Biochemist: The target is a gamma-glutamylcyclotransferase AIG2-like domain-containing protein from Cyanophyceae.

Target sequence: MKYIKVFVYGTLKPGEVNYQFYCAEYVVHFFPAVAKGVLYKLPIGYPAMTKGDSNVHGFVLLFKNPLVLSELDKLEDYHPKRSPEKNEYQRQIINTFSSDGKYLGKAWSYLMSQERVELLGSQILPGGLWKP

Starting nanobody, numbered sequentially: QVQLQESGGGLVQAGGSLRLSCAASRSNIAIPAVNWYRQPPGMQRELVATIILLGTTTYADSVKGRFTISRDRARNTVYLQMNSLKPEDTGVYYCNAITTDRGGLNIRSYWGQGTQVTVSS

The two are predicted to dock like this:
């Protein structure tokens, strides 16, 4: 059986509030990771990553049960059959790396469009690390 | 906001069975935990059973082996199957849903209006 891998950079990170609700009982393993993108803090306080060439720091979470992904979709307001512009976040496959740049493989992640972060008036986090 | 509707209560003889249902109003809101509580006559509300996210369950000692909580994700409904009922199981049974938002800023607790269960000897 293959693991479901999810790169998280916000409230789903180990030690953050939504990890306890969505991940702690189901995660098999996790490790620190970096993804290429640009990290923003939304005006309402939680983060969004866009496509881009900067480093975003987070974790890869491994799950055996694929139904975890459908619950994360609800939290992130991702609906696969809805027009992407109506989703708050879009789920997509990304590449992940170690802090020294070693490729760690692909993972699912939830990204926001550049247009949406700009529309919301979001603030860049230039270090690529979100803390609540 | 989540609206919860309990059903399935009623009068039953000791040793009998009932199945309670808790239907949530919105199928695409994240509800990581659902609880059943009960309030016996003249007593405080007490936790009976919990189901977390994908089916991890816990039970009060007084109902272990007799009650089973389950979740139908397609119908957005949680059930409490109550077997081998005793007069002490009499009370109003309440469904309780816990929600969070994406930011973790709002952990909310929503309650149904309750359904009466009466177990006669």

Structural biologist: All structures and binding changes here come from computational prediction, not laboratory measurement.

Biochemist: What does A30Q do in the nanobody's CDR1?

Structural biologist: Predicted affinity decreases, so we keep the starting design. Neither version settles into a reliable placement on the target, leaving no contacts to explain the difference.

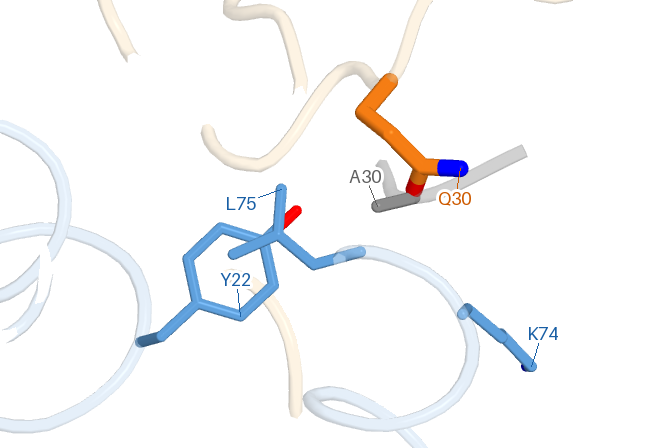
A30Q near target Y22, K74 and L75, with the old side chain gray, the new one orange and target residues blue. Dashes in these pictures mark polar contacts in a single prediction; a bond that most other predictions lack is treated as absent in the text.

Biochemist: What about I52F/G103Y, in CDR2 and CDR3?

Structural biologist: Predicted affinity increases, and this becomes the current lead. The nanobody now has a credible pose, with Y103 lying against target I44 and Y46 and F52 grazing target Y26. An aromatic ring suits such hydrophobic neighbors, but this step cannot separate the two mutations.

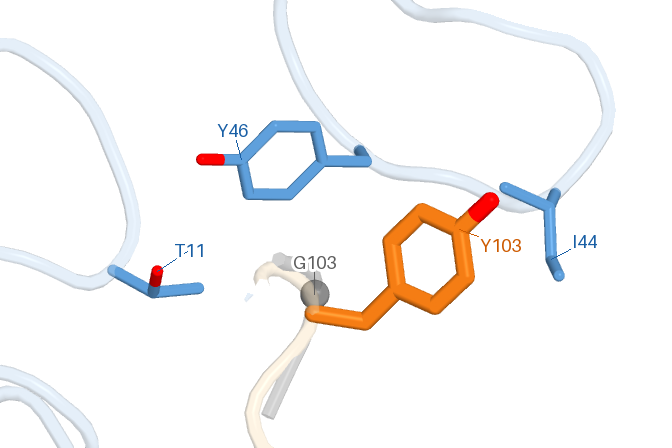
G103Y with target T11, I44 and Y46.

Biochemist: And L53R, in CDR2?

Structural biologist: Predicted affinity falls sharply, so L53 stays. The leucine nestles against target Y22, Y26 and E71, with a backbone hydrogen bond to Y26. Arginine leaves no dependable pose. Despite the nearby glutamate, a long, charged side chain probably fits poorly between the tyrosines.

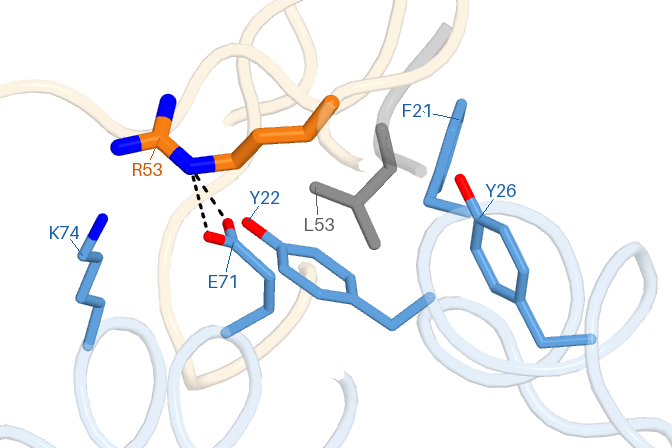
L53R with target Y22, Y26 and E71.

Biochemist: How does A30V/L54F fare?

Structural biologist: There is a large decrease in predicted affinity, and the pair is dropped. In the current lead, A30 rests on target Y22, while CDR2's L54 contacts target Y26, N65, L67 and V68. With both enlarged, the placement becomes uncertain. Either could be crowding a snug site.

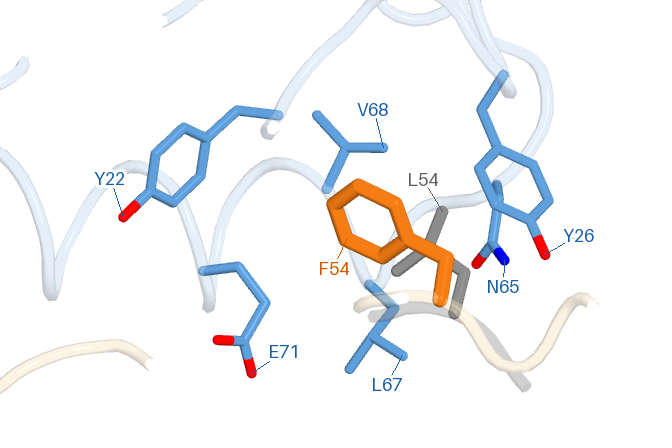
L54F with target Y26, N65, L67 and V68.

Biochemist: What happens with I29L/Y103F?

Structural biologist: Predicted affinity falls steeply, and the current lead stands. CDR1's I29 only brushes target K74, and Y103 sits against target I44 and Y46. Shifting a branch and removing a hydroxyl look mild, yet no reliable pose remains. The contacts don't explain it.

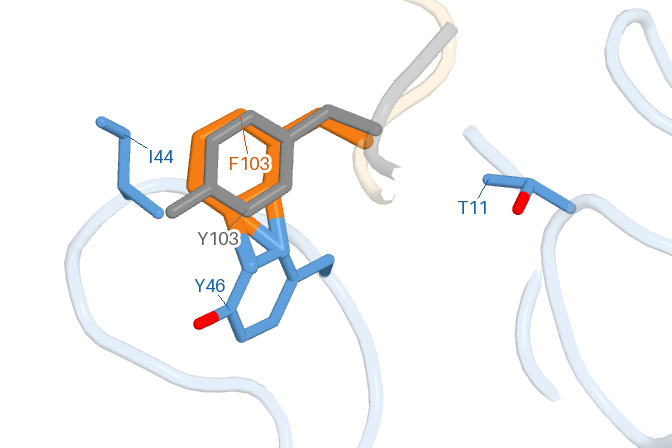
Y103F with target T11, I44 and Y46.

Biochemist: What does T56R do in CDR2?

Structural biologist: It raises predicted affinity and joins the current lead. Threonine has no consistent target contact, whereas arginine forms a salt bridge with target E25, so reach and positive charge probably both help. The backbone of nanobody A30 also gains a hydrogen bond to target Y22.

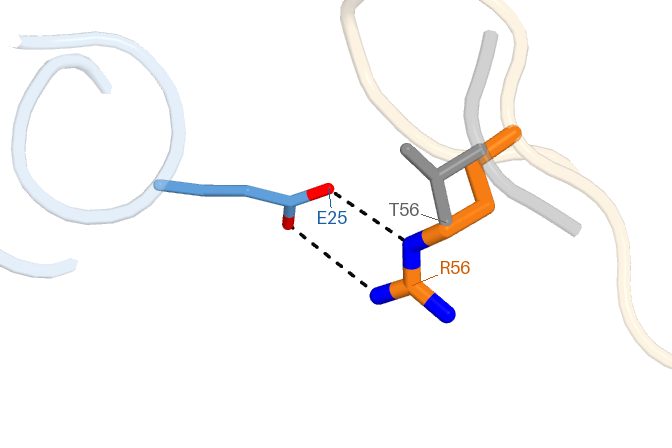
T56R with target E25.

Biochemist: And N28Y, in CDR1?

Structural biologist: Predicted affinity rises substantially, and Y28 is carried forward. Asparagine merely skims target K74. Tyrosine lies against target D73, K74, Y78 and H79 and hydrogen-bonds to the Y78 backbone. A broad ring with a polar tip seems well matched to this partly aromatic, partly polar surface. Nanobody T100 also adds a backbone hydrogen bond to target Y22.

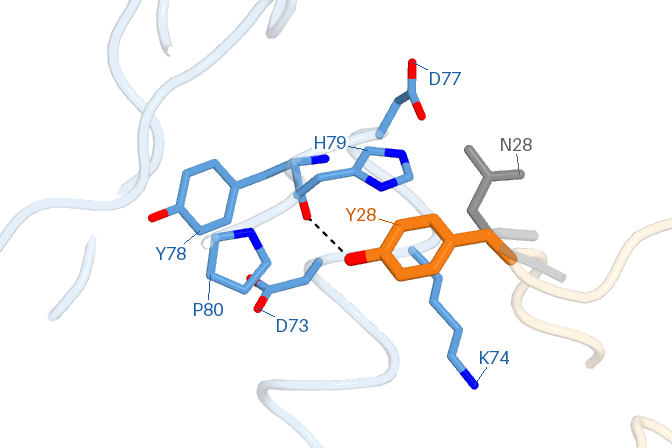
N28Y with target D73, K74, Y78 and H79.

Biochemist: What comes of Y28L/R102K?

Structural biologist: A steep fall in predicted affinity, so neither is kept, and the pose becomes unreliable. Leucine lacks Y28's ring and hydroxyl. In CDR3, R102 makes a salt bridge with target E88, touches target L75, and hydrogen-bonds through its backbone to target T11 and N18. Lysine keeps the charge but is shorter, with a smaller head group. Either mutation could be responsible.

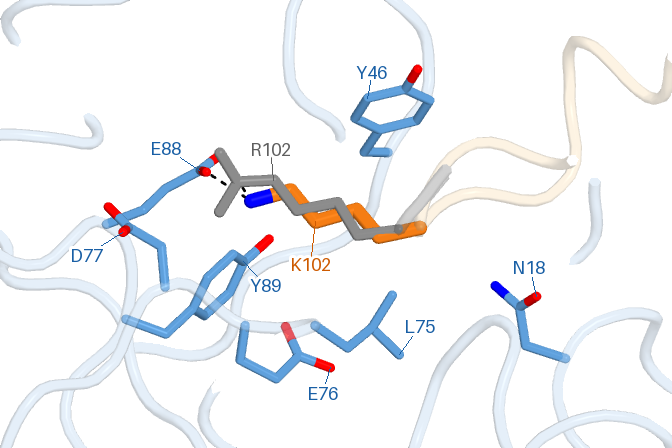
R102K with target N18, L75, D77 and E88.

Biochemist: What about reverting one position with Y103G?

Structural biologist: Predicted affinity holds about steady, and the current lead keeps Y103. Glycine trades the packing against target I44 and Y46 for glancing contacts with target T11, N18 and Y46, and nanobody T100 loses its backbone bond to target Y22. The ring appears dispensable in this background.

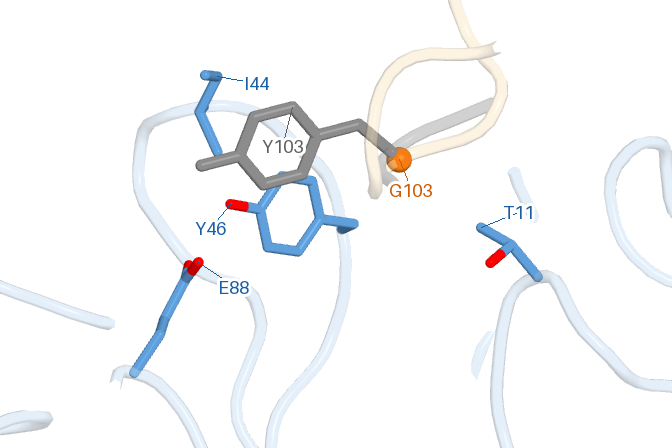
Y103G with target T11, I44 and Y46.

Biochemist: How does A30V/I98T turn out?

Structural biologist: Predicted affinity decreases greatly, and both are discarded. Before the change, A30 fits against target Y22 and E71, and CDR3's I98 lightly touches target F21. Afterward, there is no trustworthy pose. Both pairs containing V30 fare badly, which casts suspicion on its branched side chain, but the smaller, more polar T98 could also matter.

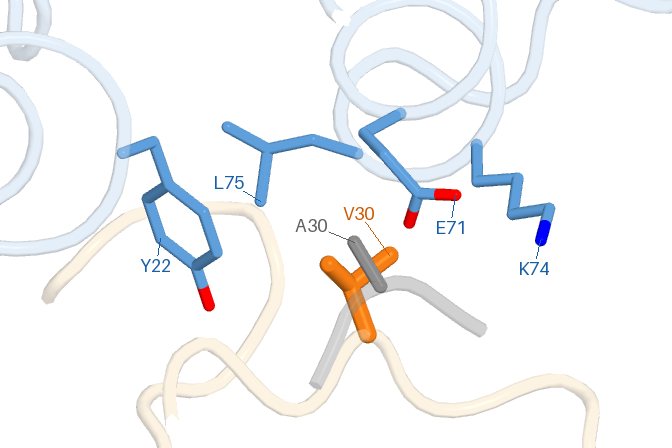
A30V with target Y22, E71, K74 and L75.

Biochemist: And A33I/Y103G?

Structural biologist: Predicted affinity rises, making this the current lead. In CDR1, A33 has no lasting target contact, but isoleucine reaches target F21, a natural hydrophobic partner. G103 exchanges the ring's packing for a backbone hydrogen bond to target T11. Nanobody R102 gains contact with target D77, and nanobody L105 with target G45 and W130, while backbone bonds from nanobody L53, T100 and R102 disappear. Since Y103G alone changes little, A33I probably drives the gain, perhaps helped by a more flexible CDR3.

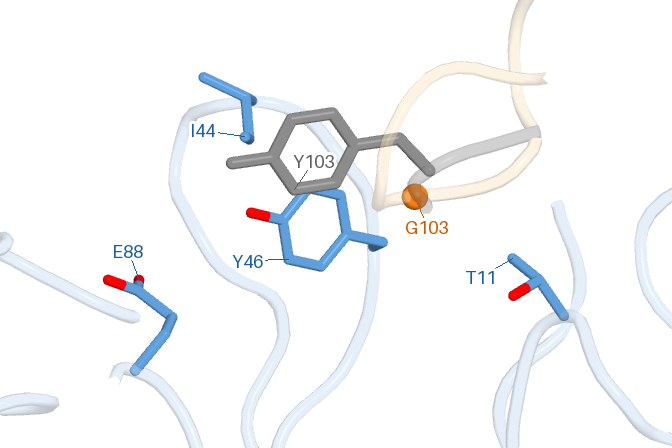
Y103G with target T11, I44, Y46 and E88.

Biochemist: What does the reversion Y28N do?

Structural biologist: Predicted affinity falls, so Y28 stays. Asparagine still touches target H79, but loses the contacts with target K74 and Y78, including the hydrogen bond. Nanobody R102 also comes away from target D77. This supports the idea that tyrosine's size and reach matter.

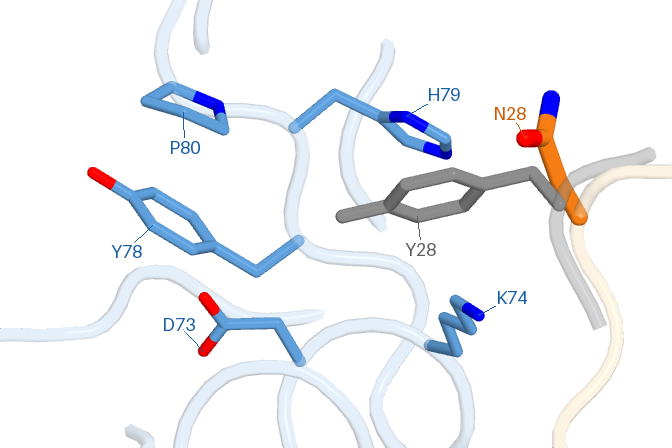
Y28N with target K74, Y78 and H79.

Biochemist: What about A30P?

Structural biologist: Predicted affinity decreases sharply, and we retain alanine. Proline keeps alanine's packing and backbone hydrogen bond with target Y22 and adds contacts with target E71, K74 and L75. Nanobody L53 regains its backbone bond to target Y26. However, nanobody Y28 loses its hold on target K74 and Y78, hydrogen bond included. Proline's bulk or rigidity may shift CDR1, costing more than the new contacts provide.

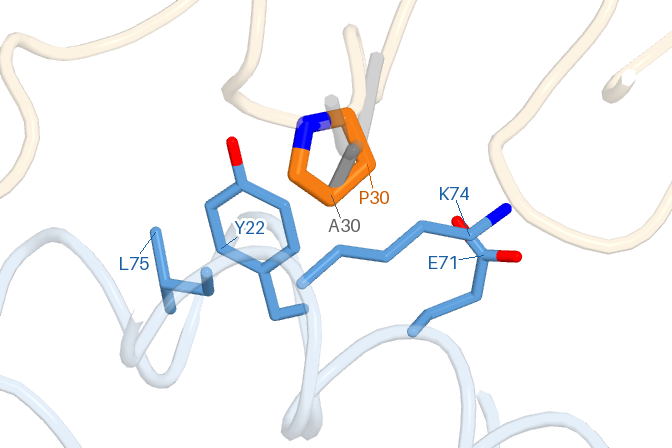
A30P with target Y22, E71, K74 and L75.

Biochemist: How does R56I compare?

Structural biologist: It lowers predicted affinity, so R56 remains. Isoleucine cannot form the salt bridge with target E25 and only grazes that residue and target Y26. Nanobody L53 recovers its backbone bond to target Y26, but A30 loses its bond to target Y22, and L105 its contact with target W130. As with threonine, a short, neutral side chain seems a poorer partner for the glutamate.

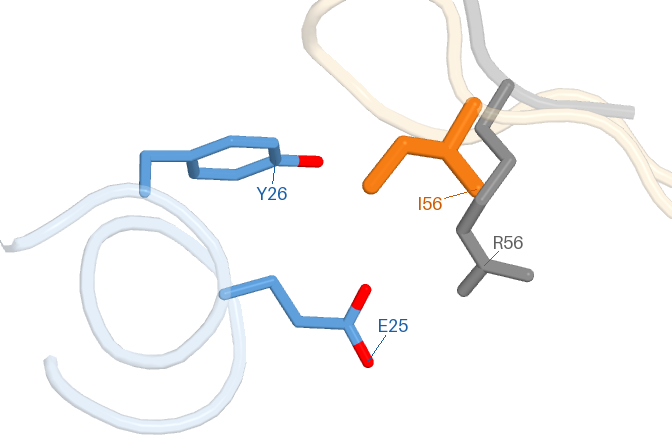
R56I with target E25 and Y26.

Biochemist: And L53Y/R102P?

Structural biologist: Predicted affinity falls a long way, leaving the current lead unchanged. No convincing pose survives. Tyrosine may be too large for L53's place among target Y22, Y26 and E71. Proline constrains CDR3 and removes the arginine that touches target D77 and pairs with target E88. Their separate effects are unknown.

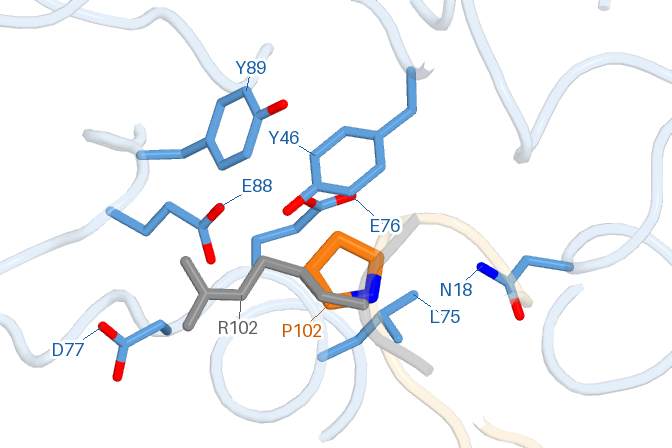
R102P with target D77 and E88.

Biochemist: What happens with Y28S?

Structural biologist: The decrease in predicted affinity is large, and tyrosine is kept. Serine hardly touches target K74 and loses target Y78 and H79 altogether. Nanobody A30 picks up contact with target K74, while L105 loses target W130. A hydroxyl is apparently of little use without the ring that carries it to the target's backbone.

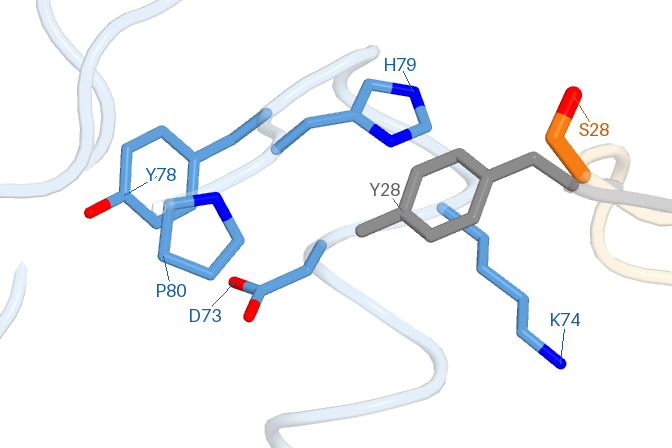
Y28S with target K74, Y78 and H79.

Biochemist: Which design is best overall?

Structural biologist: The current lead, which carries N28Y/A33I/I52F/T56R, with position 103 back at glycine. Its predicted affinity is far above that of the start, and its interface is modelled with confidence.

Final sequence: QVQLQESGGGLVQAGGSLRLSCAASRSYIAIPIVNWYRQPPGMQRELVATIFLLGRTTYADSVKGRFTISRDRARNTVYLQMNSLKPEDTGVYYCNAITTDRGGLNIRSYWGQGTQVTVSS

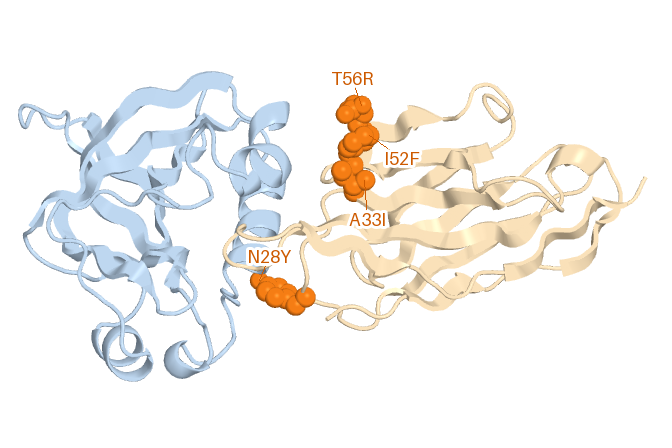
The whole final complex, with the target pale blue, the nanobody pale orange and side chains that differ from the start as orange spheres.

Biochemist: So what does this target want from a binder?

Structural biologist: The predictions favor hydrophobic cover over its aromatic residues, with polar anchors around them. Nanobody P32, I33, I98, T100 and I107 gather on target F21, while A30, P32 and L53 meet target Y22. L54 covers target Y26, L67 and V68, and L105 reaches target W130. Nanobody T99 and T100 hydrogen-bond to target Y22 and N18, respectively.

The clearest preferences are tyrosine at nanobody position 28, for packing and a hydrogen bond to target Y78, and arginine at 56, opposite target E25. Isoleucine at 33 probably helps too. Nanobody R102 and framework R73 add salt bridges to target E88 and E71, although neither is tested alone. Position 103 needs no side chain in this design, and F52's contribution is unresolved.

The predictions argue against a small residue at 28, anything tried in place of alanine at 30, arginine at 53 and a short, neutral side chain at 56. They also favor leaving I29, L54, I98 and R102 as they are, though that evidence comes only from paired mutations.